The starting design is a nanobody whose three binding loops lie against a bacterial WD40-like beta propeller repeat.

Target: MSAAVNQGKYIAHPFVAPDESYLMWDAEKDGESTPDIYISFRQQDGSWGEAINMGDTINTPLYEQRPKVTPDGKYLFFWKGDVKTRDDGSRYVVGSPYWVDAKIIETLRPKE

Starting nanobody: QVKLQESGGGLVQPGESLTLSCAVSVRFSIIFRMGWYRQAPGKQREMVASINIVGRTIYLDSVKGRFTVSRDNTKNTVKLQMNSLKPEDTAIYYCNAQVFQISGVLNYWGQGTQVTVSS

The predicted pose of the binder on its target:
Amino acid sequence: MSAAVNQGKYIAHPFVAPDESYLMWDAEKDGESTPDIYISFRQQDGSWGEAINMGDTINTPLYEQRPKVTPDGKYLFFWKGDVKTRDDGSRYVVGSPYWVDAKIIETLRPKE
Amino acid sequence: QVKLQESGGGLVQPGESLTLSCAVSVRFSIIFRMGWYRQAPGKQREMVASINIVGRTIYLDSVKGRFTVSRDNTKNTVKLQMNSLKPEDTAIYYCNAQVFQISGVLNYWGQGTQVTVSS
């Protein structure tokens, strides 16, 4: 899965549900300094719903990136990173994998 | 802005082939799915072929085995190879792209290109 993050801090690292019922990705909104994880659900007419921020259980002031659900559908994994600054002013990211129960996805699904 | 530019339509005889091509210009976005729809006079637009970012394809049943969709993720182009064309394939063919945007996943459409298969 490739990402198109060049020329900015917009949309990266998409995950496509095997049945295409939802999509997840990381993105950085205007005025935000770190990426958050978003989800969109496929609607009955085949179109995609508005992006939903996946909420405070997952998204924090740190970097949240690279969402994935395990093939059995049980776990949502993502990368969480903290930005560090070197003495010369350059920056780097230190991060680790995190996971939550994938049932959080269904709590976000719109009723209609 | 997202811009779709189609090429490759034309007039052909039954049994001949055409290749449709569509270049999708995007900035700061990823294209989830690209594909081709068609609309014949007096009919509703129908999906002909599509291919998602991981290469999974969907085809209209009447074109399976004759048409092949492919995409180049580095150039953001989608192509439709149309073989063994029949008069019932006559339609305006539209390029479609589903693009990840900050507001969600949105559909964009080309202007369409005419494919005519003479009887």

Numbering runs sequentially along each chain rather than by an antibody scheme. All structures and changes in binding here are predictions, not measurements.

From the binder's CDR1, Phe28 rests on target Gly8, Ile30 on target Ile11, Ala12 and Pro14, and Phe32 on target Val16, Leu23 and Trp48. Binder Arg33 forms a salt bridge with target Glu20. From CDR2, Asn52 hydrogen-bonds to the same glutamate, and Arg56 to the backbone of target Pro18.

In the binder's CDR3, Phe100 covers target Pro14, Leu23 and Trp25, and Ile102 lies against target Ile11 and Lys29. Binder Gln98 hydrogen-bonds to target Trp48, binder Val105 packs against that ring, and binder Ser103 pairs backbone to backbone with target Ala51. This design is the current lead until a variant improves on it, and every swap is made in the binder.

## Trial 1: I102L

Carrying I102L, the nanobody probably binds about as well as the current lead. This CDR3 side chain stays against target Lys29 and trades target Ile11 for Lys9. Either isomer can lie along the nonpolar stem of a lysine, which may explain the tie. The swap is not kept.

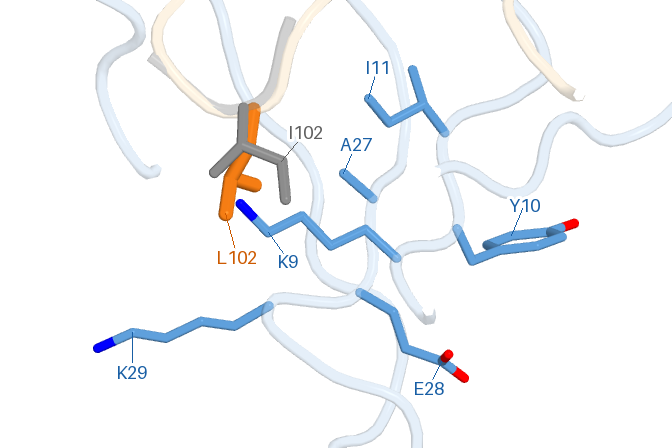
I102L near target Lys9, Ile11 and Lys29, with the old side chain gray, the new one orange and target residues blue. Each close-up shows one of several predicted models, with close polar atoms joined by dashes; some don't hold up in repeat predictions, and the text doesn't count them.

## Trial 2: R27S/F32S/V54I

With R27S/F32S/V54I, predicted binding weakens, and the variant has no reliable placement on the target. Binder Arg27 and Val54 had no stable contacts, whereas Phe32 covered target Val16, Leu23 and Trp48. Losing that ring is a plausible cause, but the swaps cannot be separated. All are dropped.

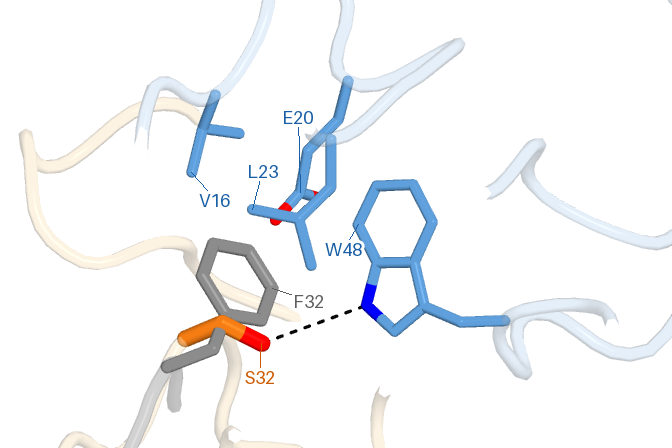
F32S beside target Val16, Glu20, Leu23 and Trp48.

## Trial 3: F100H

The F100H variant is predicted to lose affinity. Its position on the target is uncertain, so we reason from the old contacts. Histidine keeps a ring, but its polar nitrogens probably suit the greasy surface of target Pro14, Leu23 and Trp25 poorly. Phenylalanine stays.

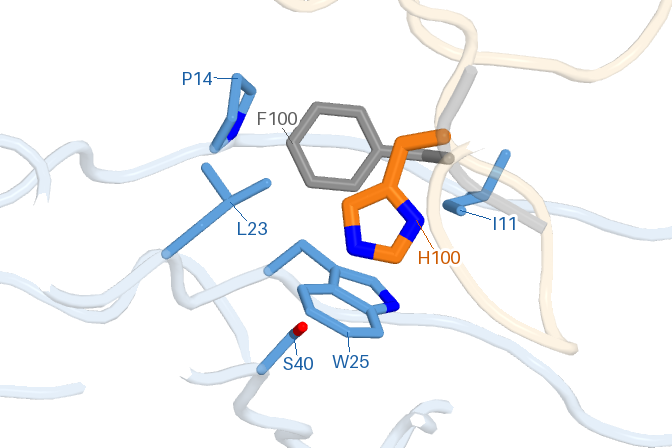
F100H among target Ile11, Pro14, Leu23 and Trp25.

## Trial 4: F28N

F28N is a predicted gain for binding. The CDR1 phenylalanine lay on target Gly8, while asparagine only grazes target Lys9 and Ile11. These contacts do not explain the gain, though a small polar residue may suit a spot that offers a ring little burial. This variant becomes the current lead.

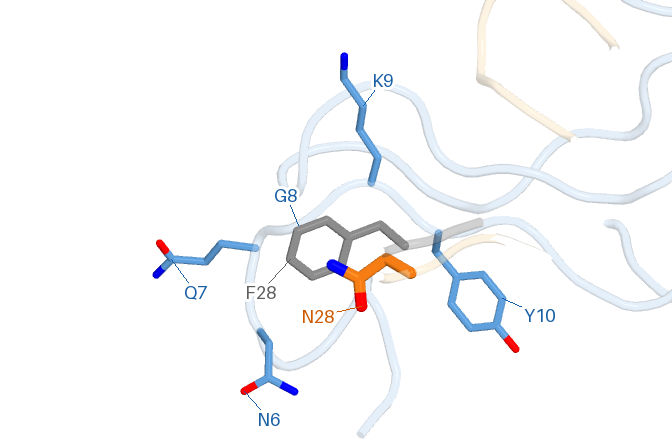
F28N alongside target Gly8, Lys9 and Tyr10.

## Trial 5: R33N

Carrying R33N, the nanobody is probably a much weaker binder than the current lead, and no dependable pose emerges. Asparagine is shorter than arginine and uncharged, so it cannot reproduce the salt bridge from CDR1 to target Glu20. That loss is the likely cause, and the swap is discarded.

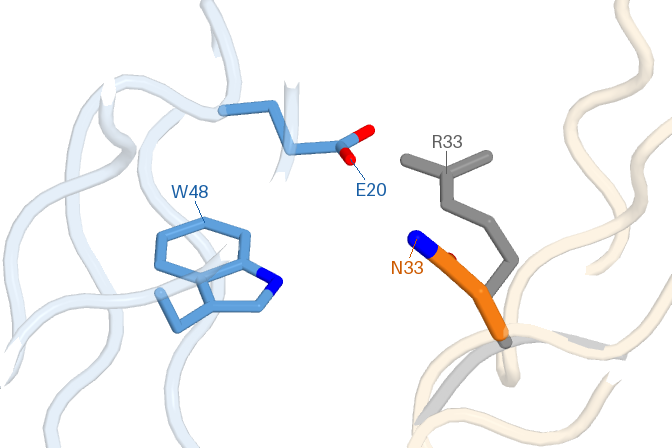
R33N, laid onto the earlier design's pose, near target Glu20 and Trp48.

## Trial 6: S103G

With S103G, modelled binding weakens sharply and the docking becomes uncertain. Binder Ser103 bonded to target Ala51 through its backbone, which glycine also has, so the contact alone does not account for the result. Glycine may make CDR3 too flexible to hold its shape. Serine stays.

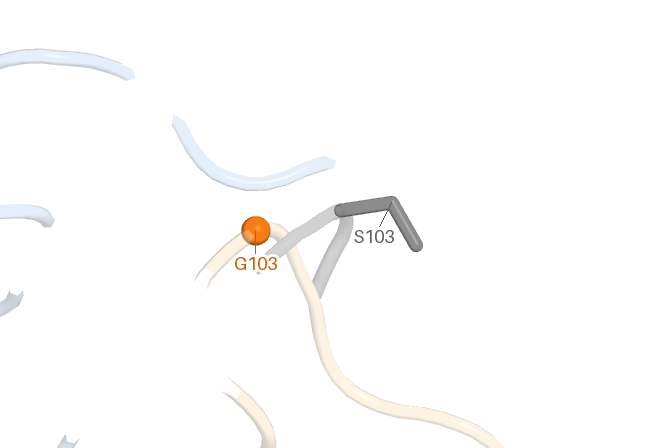
S103G laid onto the earlier design's pose, with no target residue close enough to draw.

## Trial 7: V105L

The V105L variant is expected to lose affinity, and it cannot be placed with confidence. The CDR3 valine sat against target Trp48. Leucine is also hydrophobic but reaches farther and branches differently, so the problem is probably shape. The swap is dropped.

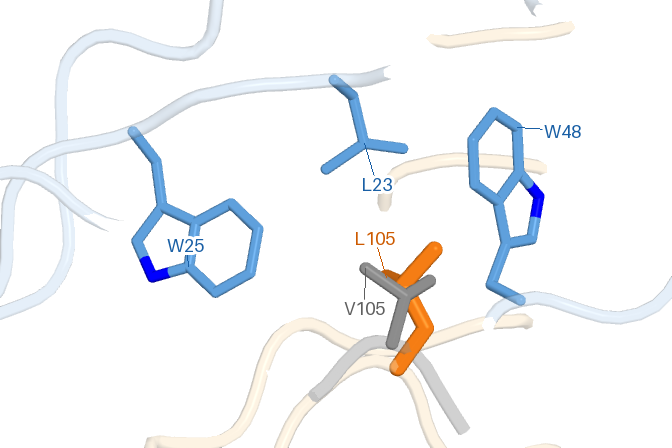
V105L near target Leu23, Trp25 and Trp48.

## Trial 8: F32L

F32L is a large predicted loss for binding and leaves no trustworthy pose. In the current lead, binder Phe32 spans target Val16, Glu20, Leu23 and Trp48. Leucine preserves the nonpolar character, which suggests that this site also needs the breadth of a flat ring. Phenylalanine stays.

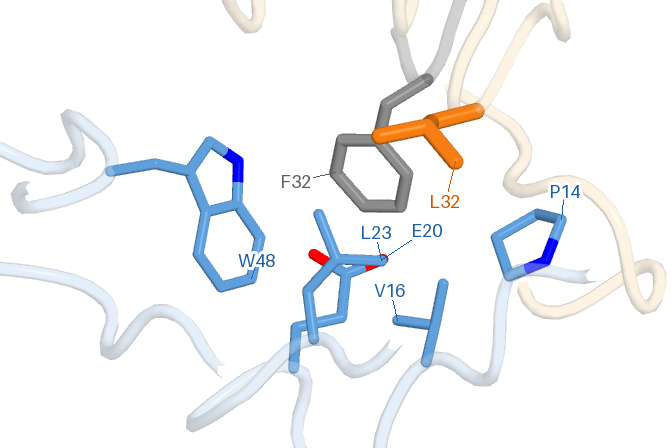
F32L facing target Val16, Glu20, Leu23 and Trp48.

## Trial 9: F100I

Carrying F100I, the nanobody is probably a stronger binder than the current lead. Isoleucine holds on to target Ile11, Leu23 and Trp25 but gives up Pro14. Elsewhere, binder Ile30 gains packing on target Ile11 and binder Val54 on target Val16, while the backbone bond from binder Ser103 to target Ala51 disappears.

Taken with the histidine result, this suggests that position 100 needs a nonpolar side chain rather than a ring, and that a compact one lets the other loops settle closer. The variant becomes the current lead.

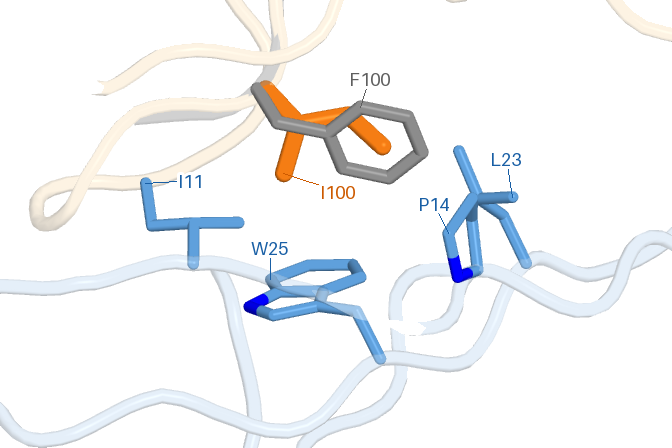
F100I against target Ile11, Pro14, Leu23 and Trp25.

## Trial 10: I30S

With I30S, computed binding weakens. The CDR1 isoleucine covered target Ile11, Ala12 and Pro14, but serine reaches only the proline, and binder Gln98 loses its hydrogen bond to target Trp48.

There are gains too: binder Asn28 packs on target Tyr10 and pairs with the backbone of target Ile11, and binder Ile53 settles on target Pro14. These apparently do not repay the lost nonpolar cover, and the swap is not kept.

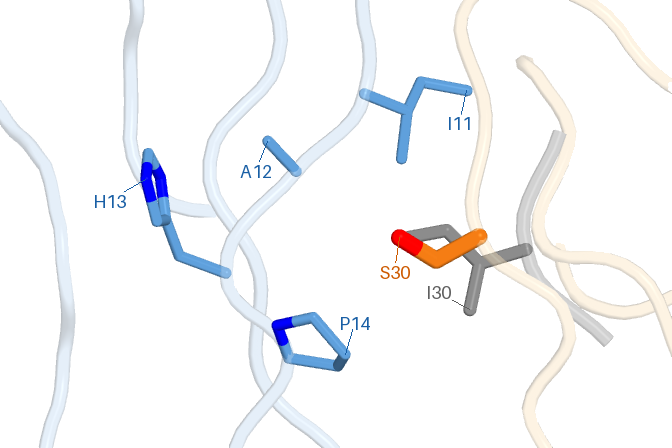
I30S beside target Ile11, Ala12, His13 and Pro14.

## Trial 11: I102L

The I102L variant, now made on a lead carrying F28N/F100I, is predicted to keep roughly the same affinity. Isoleucine touched target Lys9, Ile11 and Lys29, while leucine retains only Ile11. The lysine contacts therefore seem to contribute little. The current lead is unchanged.

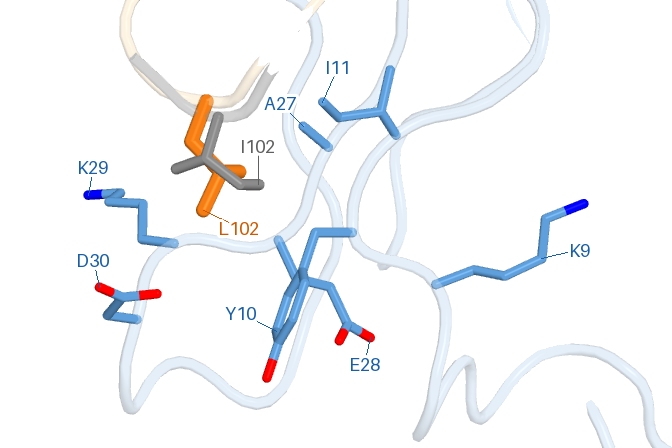
I102L near target Lys9, Ile11 and Lys29.

## Trial 12: R33N

R33N is again a large predicted loss for binding. This time there is a pose to inspect, and asparagine makes no lasting contact. The salt bridge to target Glu20 goes, as do binder Phe32's packing on that glutamate and binder Gln98's bond to target Trp48.

Binder Arg56 now leans on target Glu20, and binder Asn28 bonds to the backbone of target Ile11, without rescuing the design. The swap also removes a positive charge near target Arg42, so the salt bridge seems worth much more than that repulsion costs. Arginine stays.

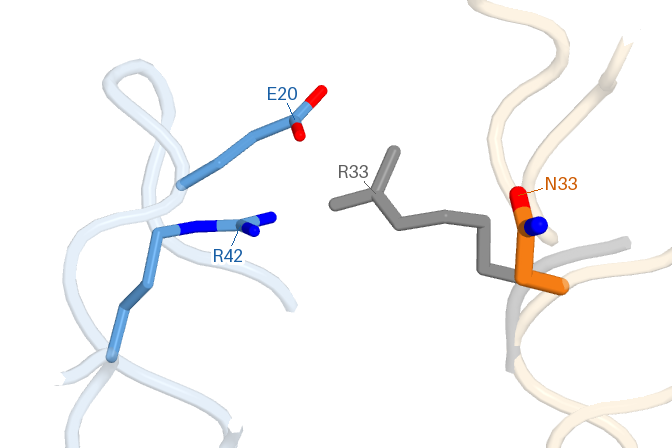
R33N with target Glu20 and Arg42.

## Trial 13: F32Y

Carrying F32Y, the nanobody probably binds no differently from the current lead. Tyrosine preserves the ring's packing on target Val16, Glu20, Leu23 and Trp48 and adds a hydrogen bond to Glu20. Binder Asn52 loses its own bond to that glutamate, so the changes may cancel. The swap is not adopted.

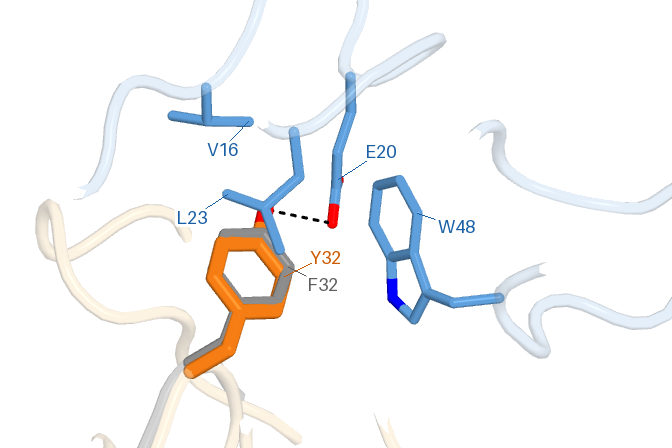
F32Y among target Val16, Glu20, Leu23 and Trp48.

## Trial 14: R33M/I100A/Q101N

With R33M/I100A/Q101N, predicted binding weakens greatly and no convincing pose remains. Methionine lacks the charge that paired with target Glu20, and alanine offers little to target Ile11, Leu23 and Trp25. Binder Gln101 had only brushed target Ile11. The first two swaps look costly, but the blame cannot be divided, and all are discarded.

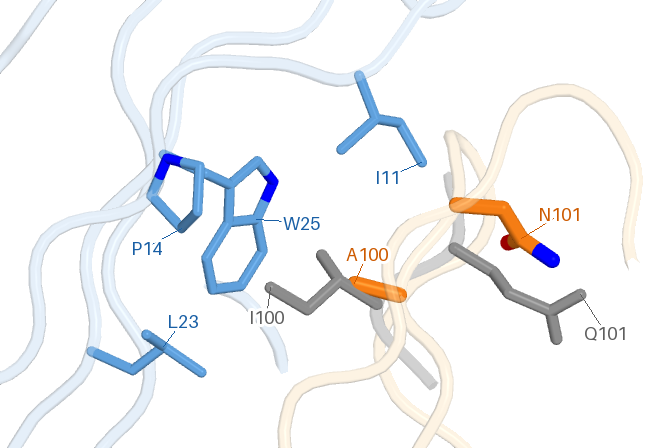
I100A and Q101N, laid onto the earlier design's pose, near target Ile11, Pro14, Leu23 and Trp25.

## Trial 15: I53R

The I53R variant is expected to lose much of its affinity, and its placement is unresolved. This CDR2 isoleucine made only glancing contact with target Pro14, too little to explain so large an effect. A long, charged side chain may fit badly beside the nonpolar patch or disturb the loop. Isoleucine stays.

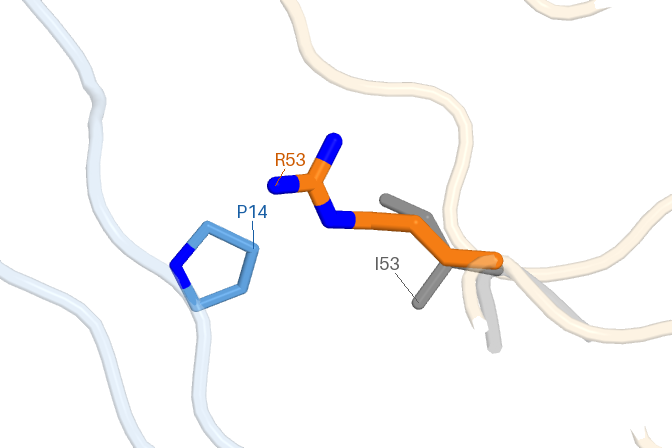
I53R next to target Pro14.

## Trial 16: I30V/F32Y/I102L

I30V/F32Y/I102L is a predicted gain for binding. Binder Val30 keeps target Ala12 and Pro14 but releases Ile11, whose backbone now pairs with binder Asn28. Binder Tyr32 retains the ring's packing and hydrogen-bonds to target Glu20.

Binder Leu102 stays on target Lys29 but leaves Lys9 and Ile11 for Asn6, Gln7 and Gly8, with its backbone hydrogen-bonded to Asn6. Binder Ser103 regains its bond to target Ala51, while the bonds from binder Asn52 to target Glu20 and binder Gln98 to target Trp48 are lost.

F32Y and I102L were each about neutral alone, and I30V was never tried alone, so the credit belongs to the combination. It becomes the current lead.

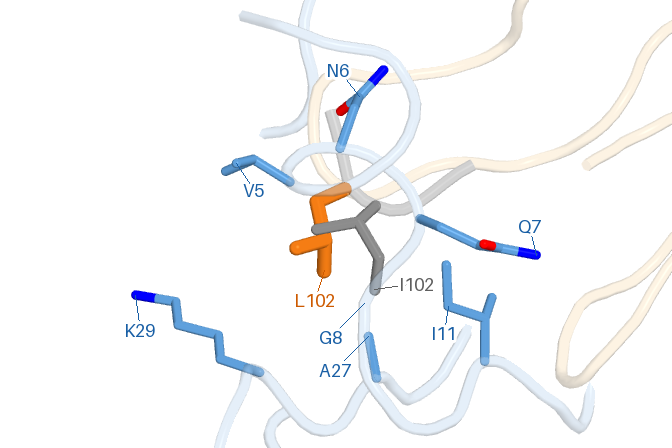
I102L beside target Asn6, Gln7, Gly8 and Lys29.

## What the target asks of a binder

The best design overall carries F28N/I30V/F32Y/F100I/I102L. It is predicted to bind far better than the start, and its modelled interface is a confident one.

Final nanobody: QVKLQESGGGLVQPGESLTLSCAVSVRNSVIYRMGWYRQAPGKQREMVASINIVGRTIYLDSVKGRFTVSRDNTKNTVKLQMNSLKPEDTAIYYCNAQVIQLSGVLNYWGQGTQVTVSS

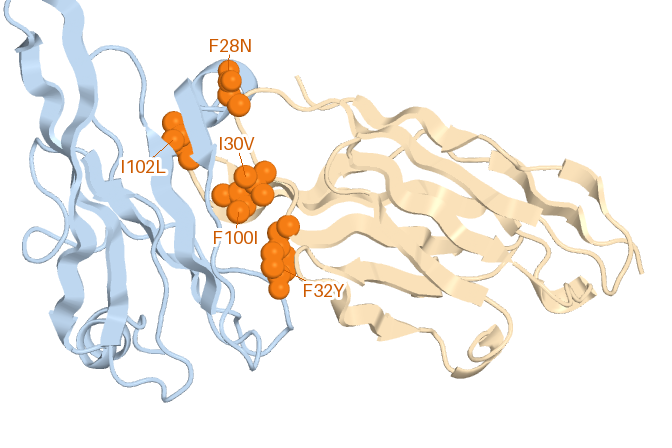
The whole final complex, with the target pale blue, the binder pale orange and the side chains that differ from the start as orange spheres.

The predictions favor a closely fitted nonpolar core with a charged anchor beside it. Binder Arg33 supplies that anchor at target Glu20. Binder position 32 needs an aromatic ring, phenylalanine or tyrosine, over target Val16, Leu23 and Trp48. Position 100 does best with isoleucine against target Ile11, Leu23 and Trp25, position 30 with a branched nonpolar residue on target Ala12 and Pro14, and position 105 with valine on target Trp48.

Around this core, the models favor asparagine at binder position 28 and serine at 103, both of which make backbone bonds to the target in the final design. Position 102 accepts isoleucine or leucine. The computed results argue against removing the charge at 33 or the ring at 32, placing polar residues at 30 or 100, lengthening the side chain at 105, and introducing arginine at 53 or glycine at 103.